Antibody recognition of a DUF2325 domain-containing protein

The target is a DUF2325 domain-containing protein from Nitrospinota, or possibly one domain of it: MSVAIIGGLDRLKRSYERECRNRGFDARVFSQRIPNMARRMDGVNRILIFTGTVAHPMVTEAVRVAKENNIPVDRCHSSSISALKRCLSGLI

The starting binder is an antibody Fv: VH: QVQLLQGGAGLLKPSETLSLTCAVYGGSVDDYFLSWIRQPPGKGLEWIGEIFDGIVVSYNPSLESRISISVDTSKNQVFLRVRFVTAADTAVYFCSGLRYSGPYQIKDDIWGQGTMVTVSS VL: DIVMTQSPLSLPVTPGEPASISCRSSQSLLDNDGVSFLVWYLQKPGQAPHLLIYLASNRFSGVPGRFSGSGSGTDFTLKISRVEVEDVGVYYCMQILQGPYTFGQGTKLEIK

The predicted pose of the binder on its target:
């Protein structure tokens, strides 16, 4: 299962990827706004938004991609590894 | 040109559920970052939460266990529910919306006129 | 939570004179592109707030040119070059970088 993670702390990007992999998820982490995020989300099954570290421009892009591709969106209130672990457990 | 019109009950008893509506006229509810904001009498503004295109962006953590924000696109409306109200929830409640035309460009700023909500003691 | 602190809280002015309102955040409001996520609102008596300045320095459409915003990171200023009687009300800064979004305490501008 492929998860796009929107937001979070850039320095934790590899840690997010590792935690997802440990739980059987392929992660694509977008800790910064980038052009054309939609093409980078091909084959993604879920979008997880870190609301504590995401601003309006990133929300707009993530929601547009989710709507166009019928991808479920979940939110996570904190961008810590502990919070990610809890949010991933809820996706089971 | 785009307007927000508020509705809902204004007088509640403690422990009741506050339910407010905000209808969008002249635009689409899904195009706006829609927030609920409250102002106790004579005091400053407090942000409650925000929803965009049906996705709750964030709730104020101090209220999160008691609140829900939702959208009904078919009615072009956004809703606020606050459960288990107390006198501390007495305030004017506003809905507001921001619409962007680019990542750093705001096209619209729209506000409802506010709904006075009083929770009796 | 990011705490927003305004000064002064009360600002009596004579029409035609300049006014300046300070806003300070407890942590940086910069995003990765160097944009400060600070907005200024005016709430006129008996009305809902309305947007004056967004992202620290951008004047919103329809806002008179006498209003300007400056600053970056943690320190921000709203200036009115020549106060008009219609400018009375409460001015709020607000951060919209991350939830929970938070307001300053408000600055009440009055004609003396």

The site includes a helical stretch of the target bearing H56, P57, V59, T60, V63 and K67, loop residues such as Q32, R33 and G52, and strand residues I49, V73 and R75. Antibody residues carry the prefix H: (heavy chain) or L: (light chain), numbered sequentially along each chain; unprefixed residues belong to the target. All structures, and all verdicts on whether binding rises, falls or holds, come from computation rather than experiment.

1. The first mutant combines D to N at position L:33 with I to D at position L:96. The aspartate forms a salt bridge with R33, while the isoleucine has no consistent target contact. Predicted affinity decreases, and the complex cannot be placed reliably. Losing the charge opposite R33 is a plausible cause, but the two replacements cannot be separated.

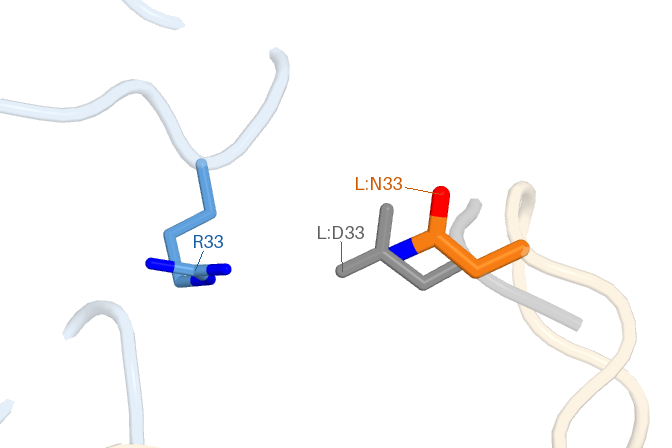
D to N at L:33 near R33, overlaid on the earlier pose, with the old side chain gray, the new one orange and target residues blue. In every panel, a dashed line is a polar contact in that particular model; some don't hold up in repeat predictions, and the text doesn't count them.

2. F to W at position H:52 accompanies Y to D at position L:101. The phenylalanine lies against V59, T60 and V63, and the tyrosine hydrogen-bonds to H56. Computed binding goes down sharply, leaving no trustworthy geometry. The larger indole might crowd the helix, or the aspartate might be poorly solvated beside H56.

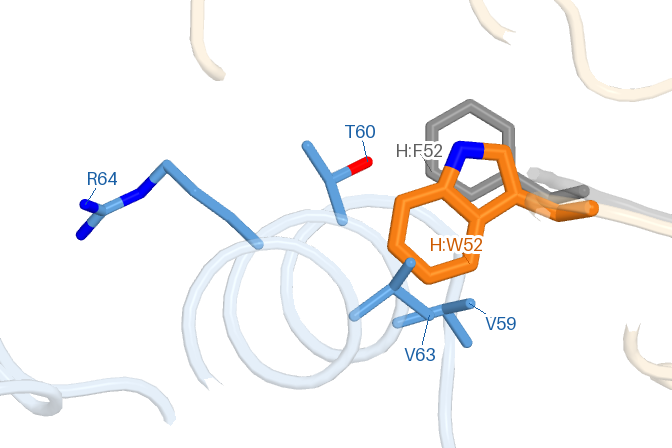
F to W at H:52, overlaid on the earlier pose, with V59, T60, V63 and R64.

3. The replacement is L to N at position H:98, a CDR-H3 residue that only grazes H56. The mutant is expected to be a much weaker binder, and its position on the target is uncertain. So small a contact does not explain the loss. The leucine may instead support the loop through nonpolar packing that an amide cannot supply.

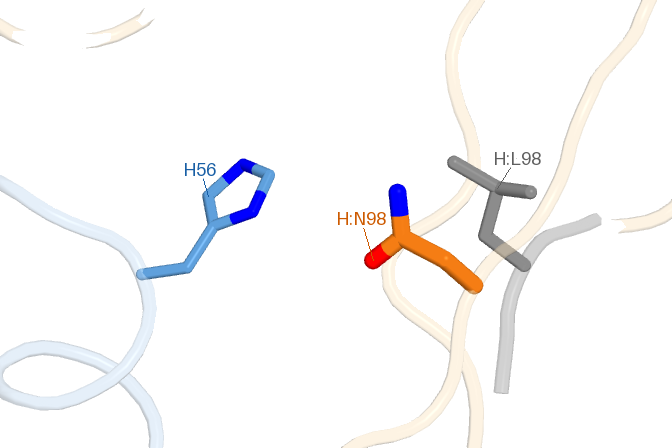
L to N at H:98, shown with H56.

4. Y to F at position H:100 is paired with Y to S at position L:101. Both tyrosines hydrogen-bond to H56, and H:Y100 also rests against it. Predicted affinity decreases greatly, and no dependable pose emerges. Phenylalanine lacks the hydroxyl and serine lacks the reach, so the surroundings of H56 are probably disrupted, though neither replacement can be singled out.

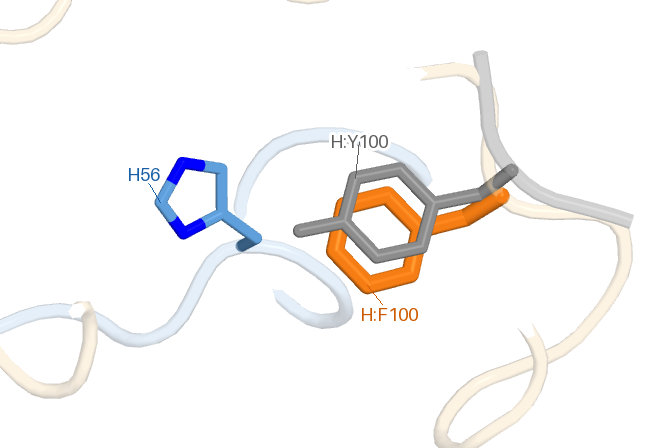
Y to F at H:100, shown with H56.

5. Next comes F to L at position H:52, exchanging the ring that covers V59, T60 and V63 for a branched aliphatic group. This mutant is predicted to bind far more weakly, with its orientation unresolved. Hydrophobicity alone is evidently insufficient in the model: the helix face seems to suit the size and flat shape of a phenyl ring.

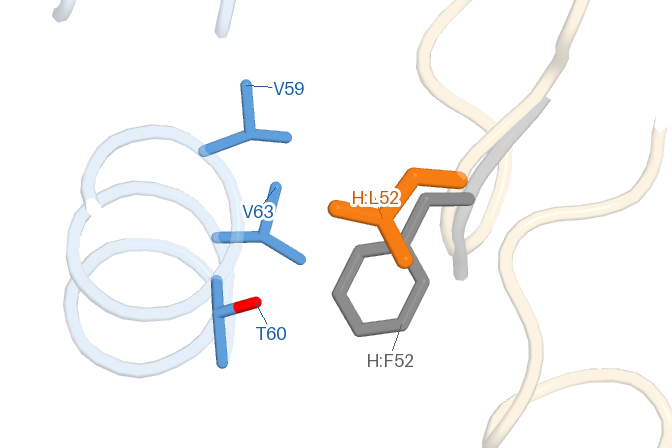
F to L at H:52, overlaid on the earlier pose, with V59, T60 and V63.

6. This mutant carries F to L at position H:33 and Q to E at position L:98. The phenylalanine contacts H56 and V59, whereas the glutamine just brushes G52. Computed binding goes down, and the new contacts cannot be assigned with confidence. Reduced cover over H56 could be responsible, as could the added negative charge.

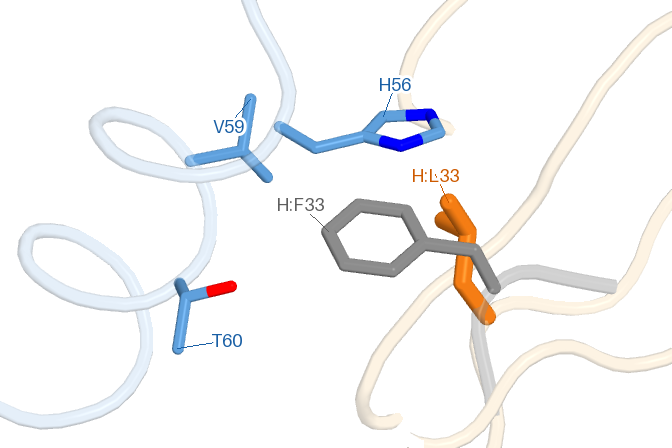
F to L at H:33, overlaid on the earlier pose, with H56, V59 and T60.

7. V to P at position H:57 comes with L to I at position H:98. The valine meets V59, and the leucine lies at the edge of H56. A much weaker binder is expected, with no reliable docking arrangement. Proline removes a backbone NH and may distort CDR-H2. Alternatively, H:98 may need leucine's particular shape, which would also fit mutant 3.

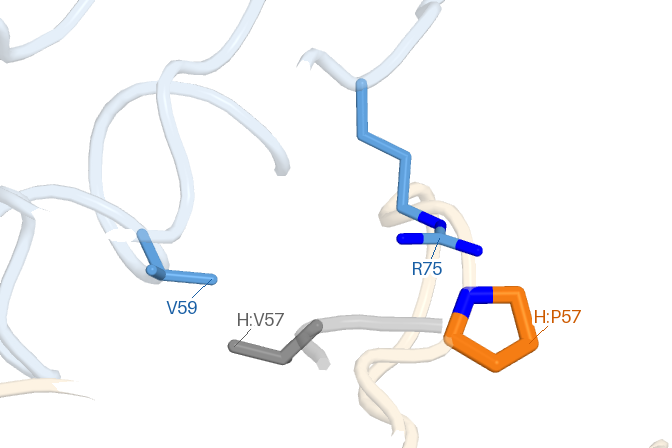
V to P at H:57, overlaid on the earlier pose, with V59 and R75.

8. The replacement is P to W at position H:103, where proline sits against R33 and P57. Predicted affinity decreases, and the binding mode becomes unclear. A broad, rigid indole may be hard to accommodate between these target residues.

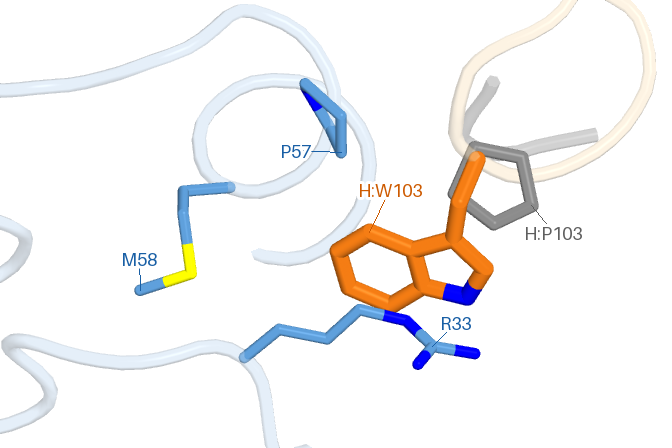
P to W at H:103, shown with R33, P57 and M58.

9. V to L at position H:56 is combined with P to M at position H:103. The valine leans on R75, and the proline on R33 and P57. The mutant is predicted to bind more tightly and becomes the best design so far. H:L56 now contacts I49 and T51, H:M103 retains the proline's partners, and H:V57 loses touch with V59. Leucine may reach a more hydrophobic patch, and flexible methionine may fit where tryptophan could not, but their contributions are not isolated.

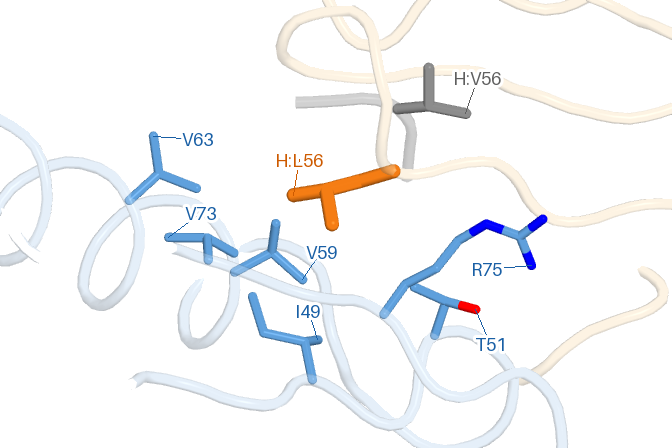
V to L at H:56, shown with I49, T51, V59, V63, V73 and R75.

10. The best design so far receives L to P at position L:97, a CDR-L3 residue in marginal contact with V54. Computed binding goes down steeply. The proline only skims V54 and A55, and L:F37 no longer lies against P57. A constrained backbone may reshape CDR-L3 and disturb its neighbours.

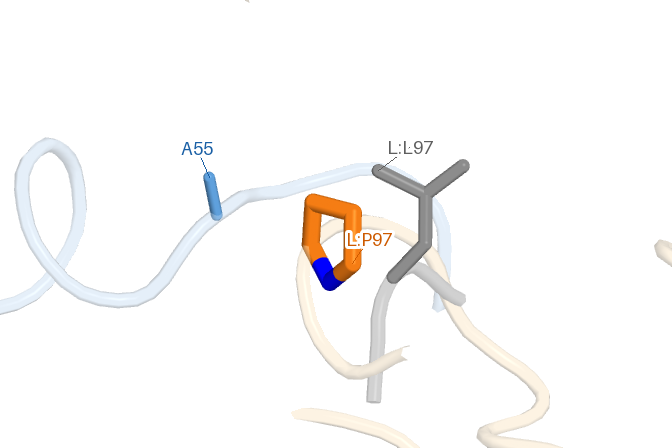
L to P at L:97, shown with A55.

11. The replacement is Y to K at position L:101, whose tyrosine hydrogen-bonds to H56. Predicted affinity increases, and the lysine is carried forward. It hardly contacts H56, while H:S58 gains a hydrogen bond to the backbone of T51. The tyrosine's bond thus appears dispensable, and the gain may reflect a small repositioning. Aspartate and serine here appeared only alongside other replacements, so their own effects remain unknown.

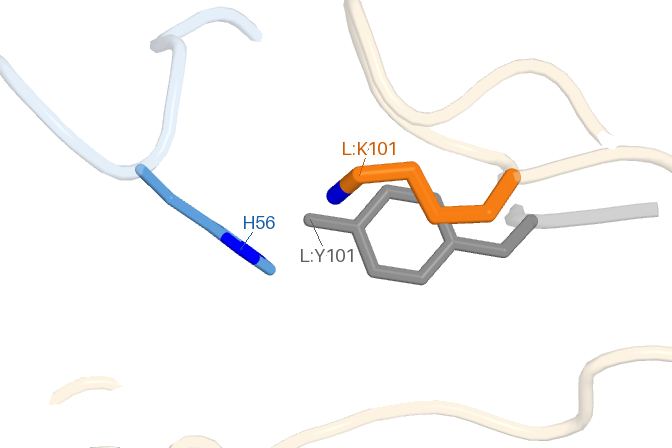
Y to K at L:101, shown with H56.

12. F to D at position L:37 exchanges a ring that lies on A55 and P57 for a carboxylate. The mutant is expected to be a stronger binder and becomes the best design so far. L:D37 forms a salt bridge with R33. H:Y100 now contacts P57, and H:M103 gains both contact with M37 and a backbone hydrogen bond to R33. In exchange, H:F33 leaves T60, H:L56 leaves T51, and H:I55 loses a backbone hydrogen bond to R75. Better charge pairing and a closer fit around R33 probably outweigh these losses.

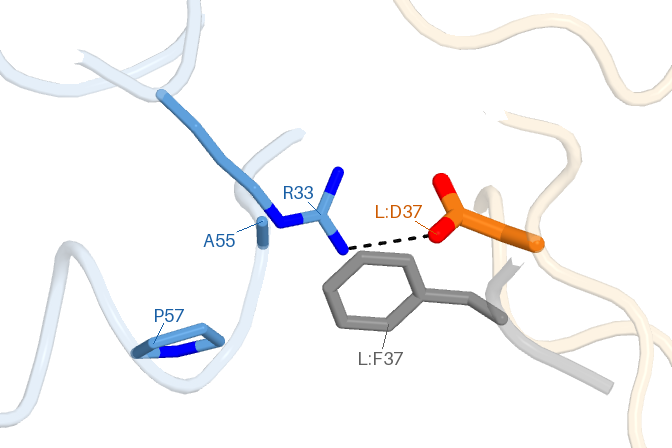
F to D at L:37, shown with R33, A55 and P57.

13. The replacement is G to D at position L:99, which shares a backbone-to-backbone hydrogen bond with G52. Predicted affinity is essentially unchanged, and the glycine stays. The aspartate preserves that bond, presses against G52 and hydrogen-bonds to H77. The cost of desolvating a carboxylate may cancel these additions.

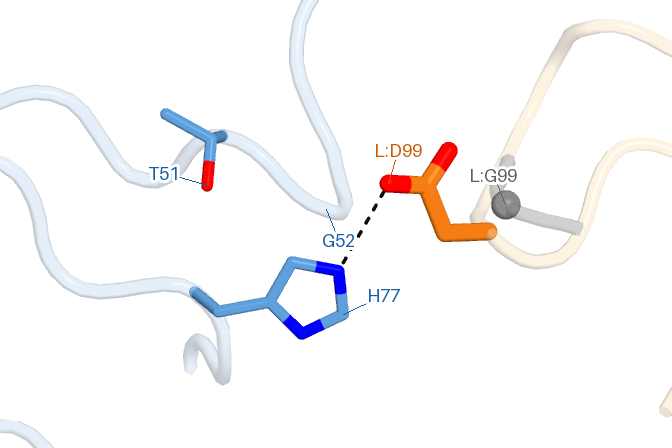
G to D at L:99, shown with T51, G52 and H77.

14. G to M at position H:102 adds a side chain where CDR-H3 passes lightly over P57. The mutant is predicted to bind much more weakly. The methionine merely grazes R64, while neighbouring H:M103 loses its contacts with R33 and M37, including the backbone hydrogen bond. H:Y104 picks up P57 and the I34 backbone, and L:N32 bonds to Q32, apparently without compensating. Glycine probably permits the loop shape that seats H:M103.

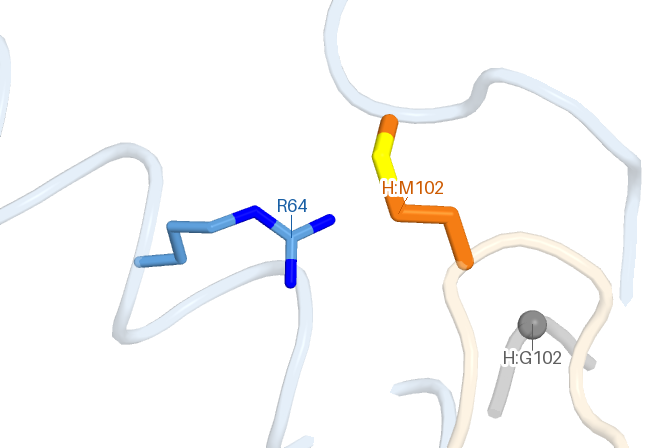
G to M at H:102, shown with R64.

15. The replacement is S to G at position H:58, by now only in light contact with T51. Computed binding goes down. The glycine has no lasting target contact, and H:L56 comes away from I49, although H:I55 gains V73 and L:D33 gains Q32. Added backbone flexibility may loosen CDR-H2.

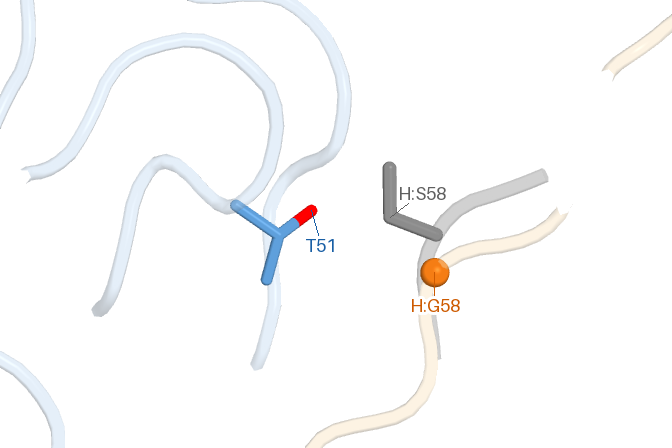
S to G at H:58, shown with T51.

16. Y to E at position H:104 substitutes an acid for a ring lying against R33. Predicted affinity decreases. The glutamate scarcely reaches R33 and forms no salt bridge. L:N32 trades its packing on Q32 for a backbone hydrogen bond, L:D33 gains Q32, and H:I55 regains its bond to R75. With acids already around R33, aromatic cover is probably worth more than another charge.

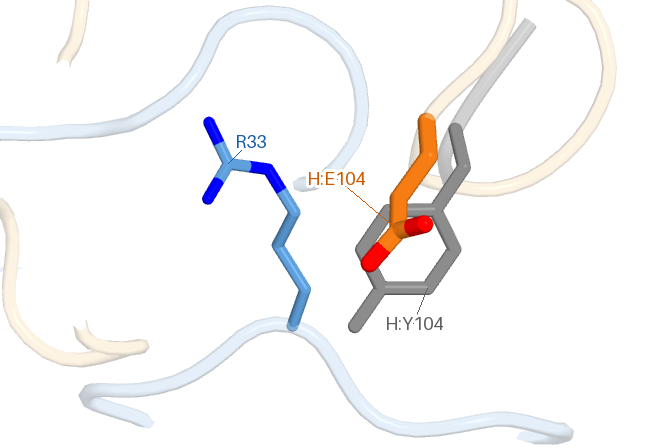
Y to E at H:104, shown with R33.

The best design overall is mutant 12, which carries H:L56, H:M103, L:D37 and L:K101: VH: QVQLLQGGAGLLKPSETLSLTCAVYGGSVDDYFLSWIRQPPGKGLEWIGEIFDGILVSYNPSLESRISISVDTSKNQVFLRVRFVTAADTAVYFCSGLRYSGMYQIKDDIWGQGTMVTVSS VL: DIVMTQSPLSLPVTPGEPASISCRSSQSLLDNDGVSDLVWYLQKPGQAPHLLIYLASNRFSGVPGRFSGSGSGTDFTLKISRVEVEDVGVYYCMQILQGPKTFGQGTKLEIK

It is predicted to bind far more tightly than the starting antibody, and its modelled interface is moderately confident.

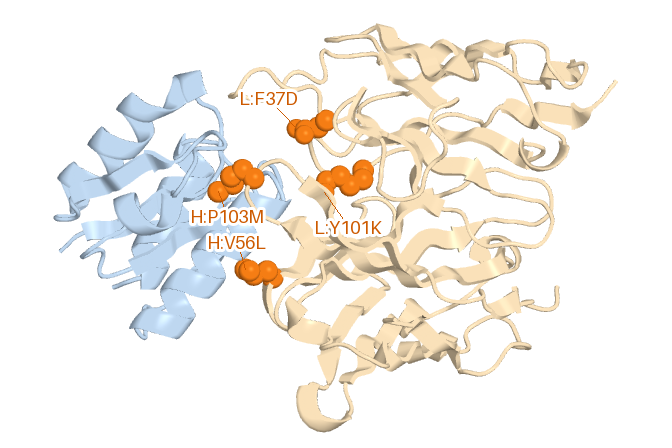
The final complex, with the target pale blue, the binder pale orange and side chains that differ from the start as orange spheres.

The predictions favor a binder that engages both R33 and the helix beginning at H56. Around R33, they favor acids at L:31, L:33 and L:37, with tyrosine at H:104 and flexible methionine at H:103, which also reaches M37, P57, M58 and E61. Nearby, L:N32 hydrogen-bonds to the backbones of G8 and S31. H56 takes hydrogen bonds from H:E50 and H:Y100 and aromatic cover from H:F33. Further along the helix, H:F52 covers V59, T60 and V63, and H:D53 pairs with K67. H:L56 supplies nonpolar contact with I49, and the L:99 backbone binds G52.

Residues with little direct contact also matter: the predictions favor leucine at H:98 and L:97, glycine at H:102, serine over glycine at H:58, and lysine over tyrosine at L:101. They disfavor a smaller aliphatic residue at H:52, tryptophan at H:103, proline at L:97, and an acid in place of the ring at H:104.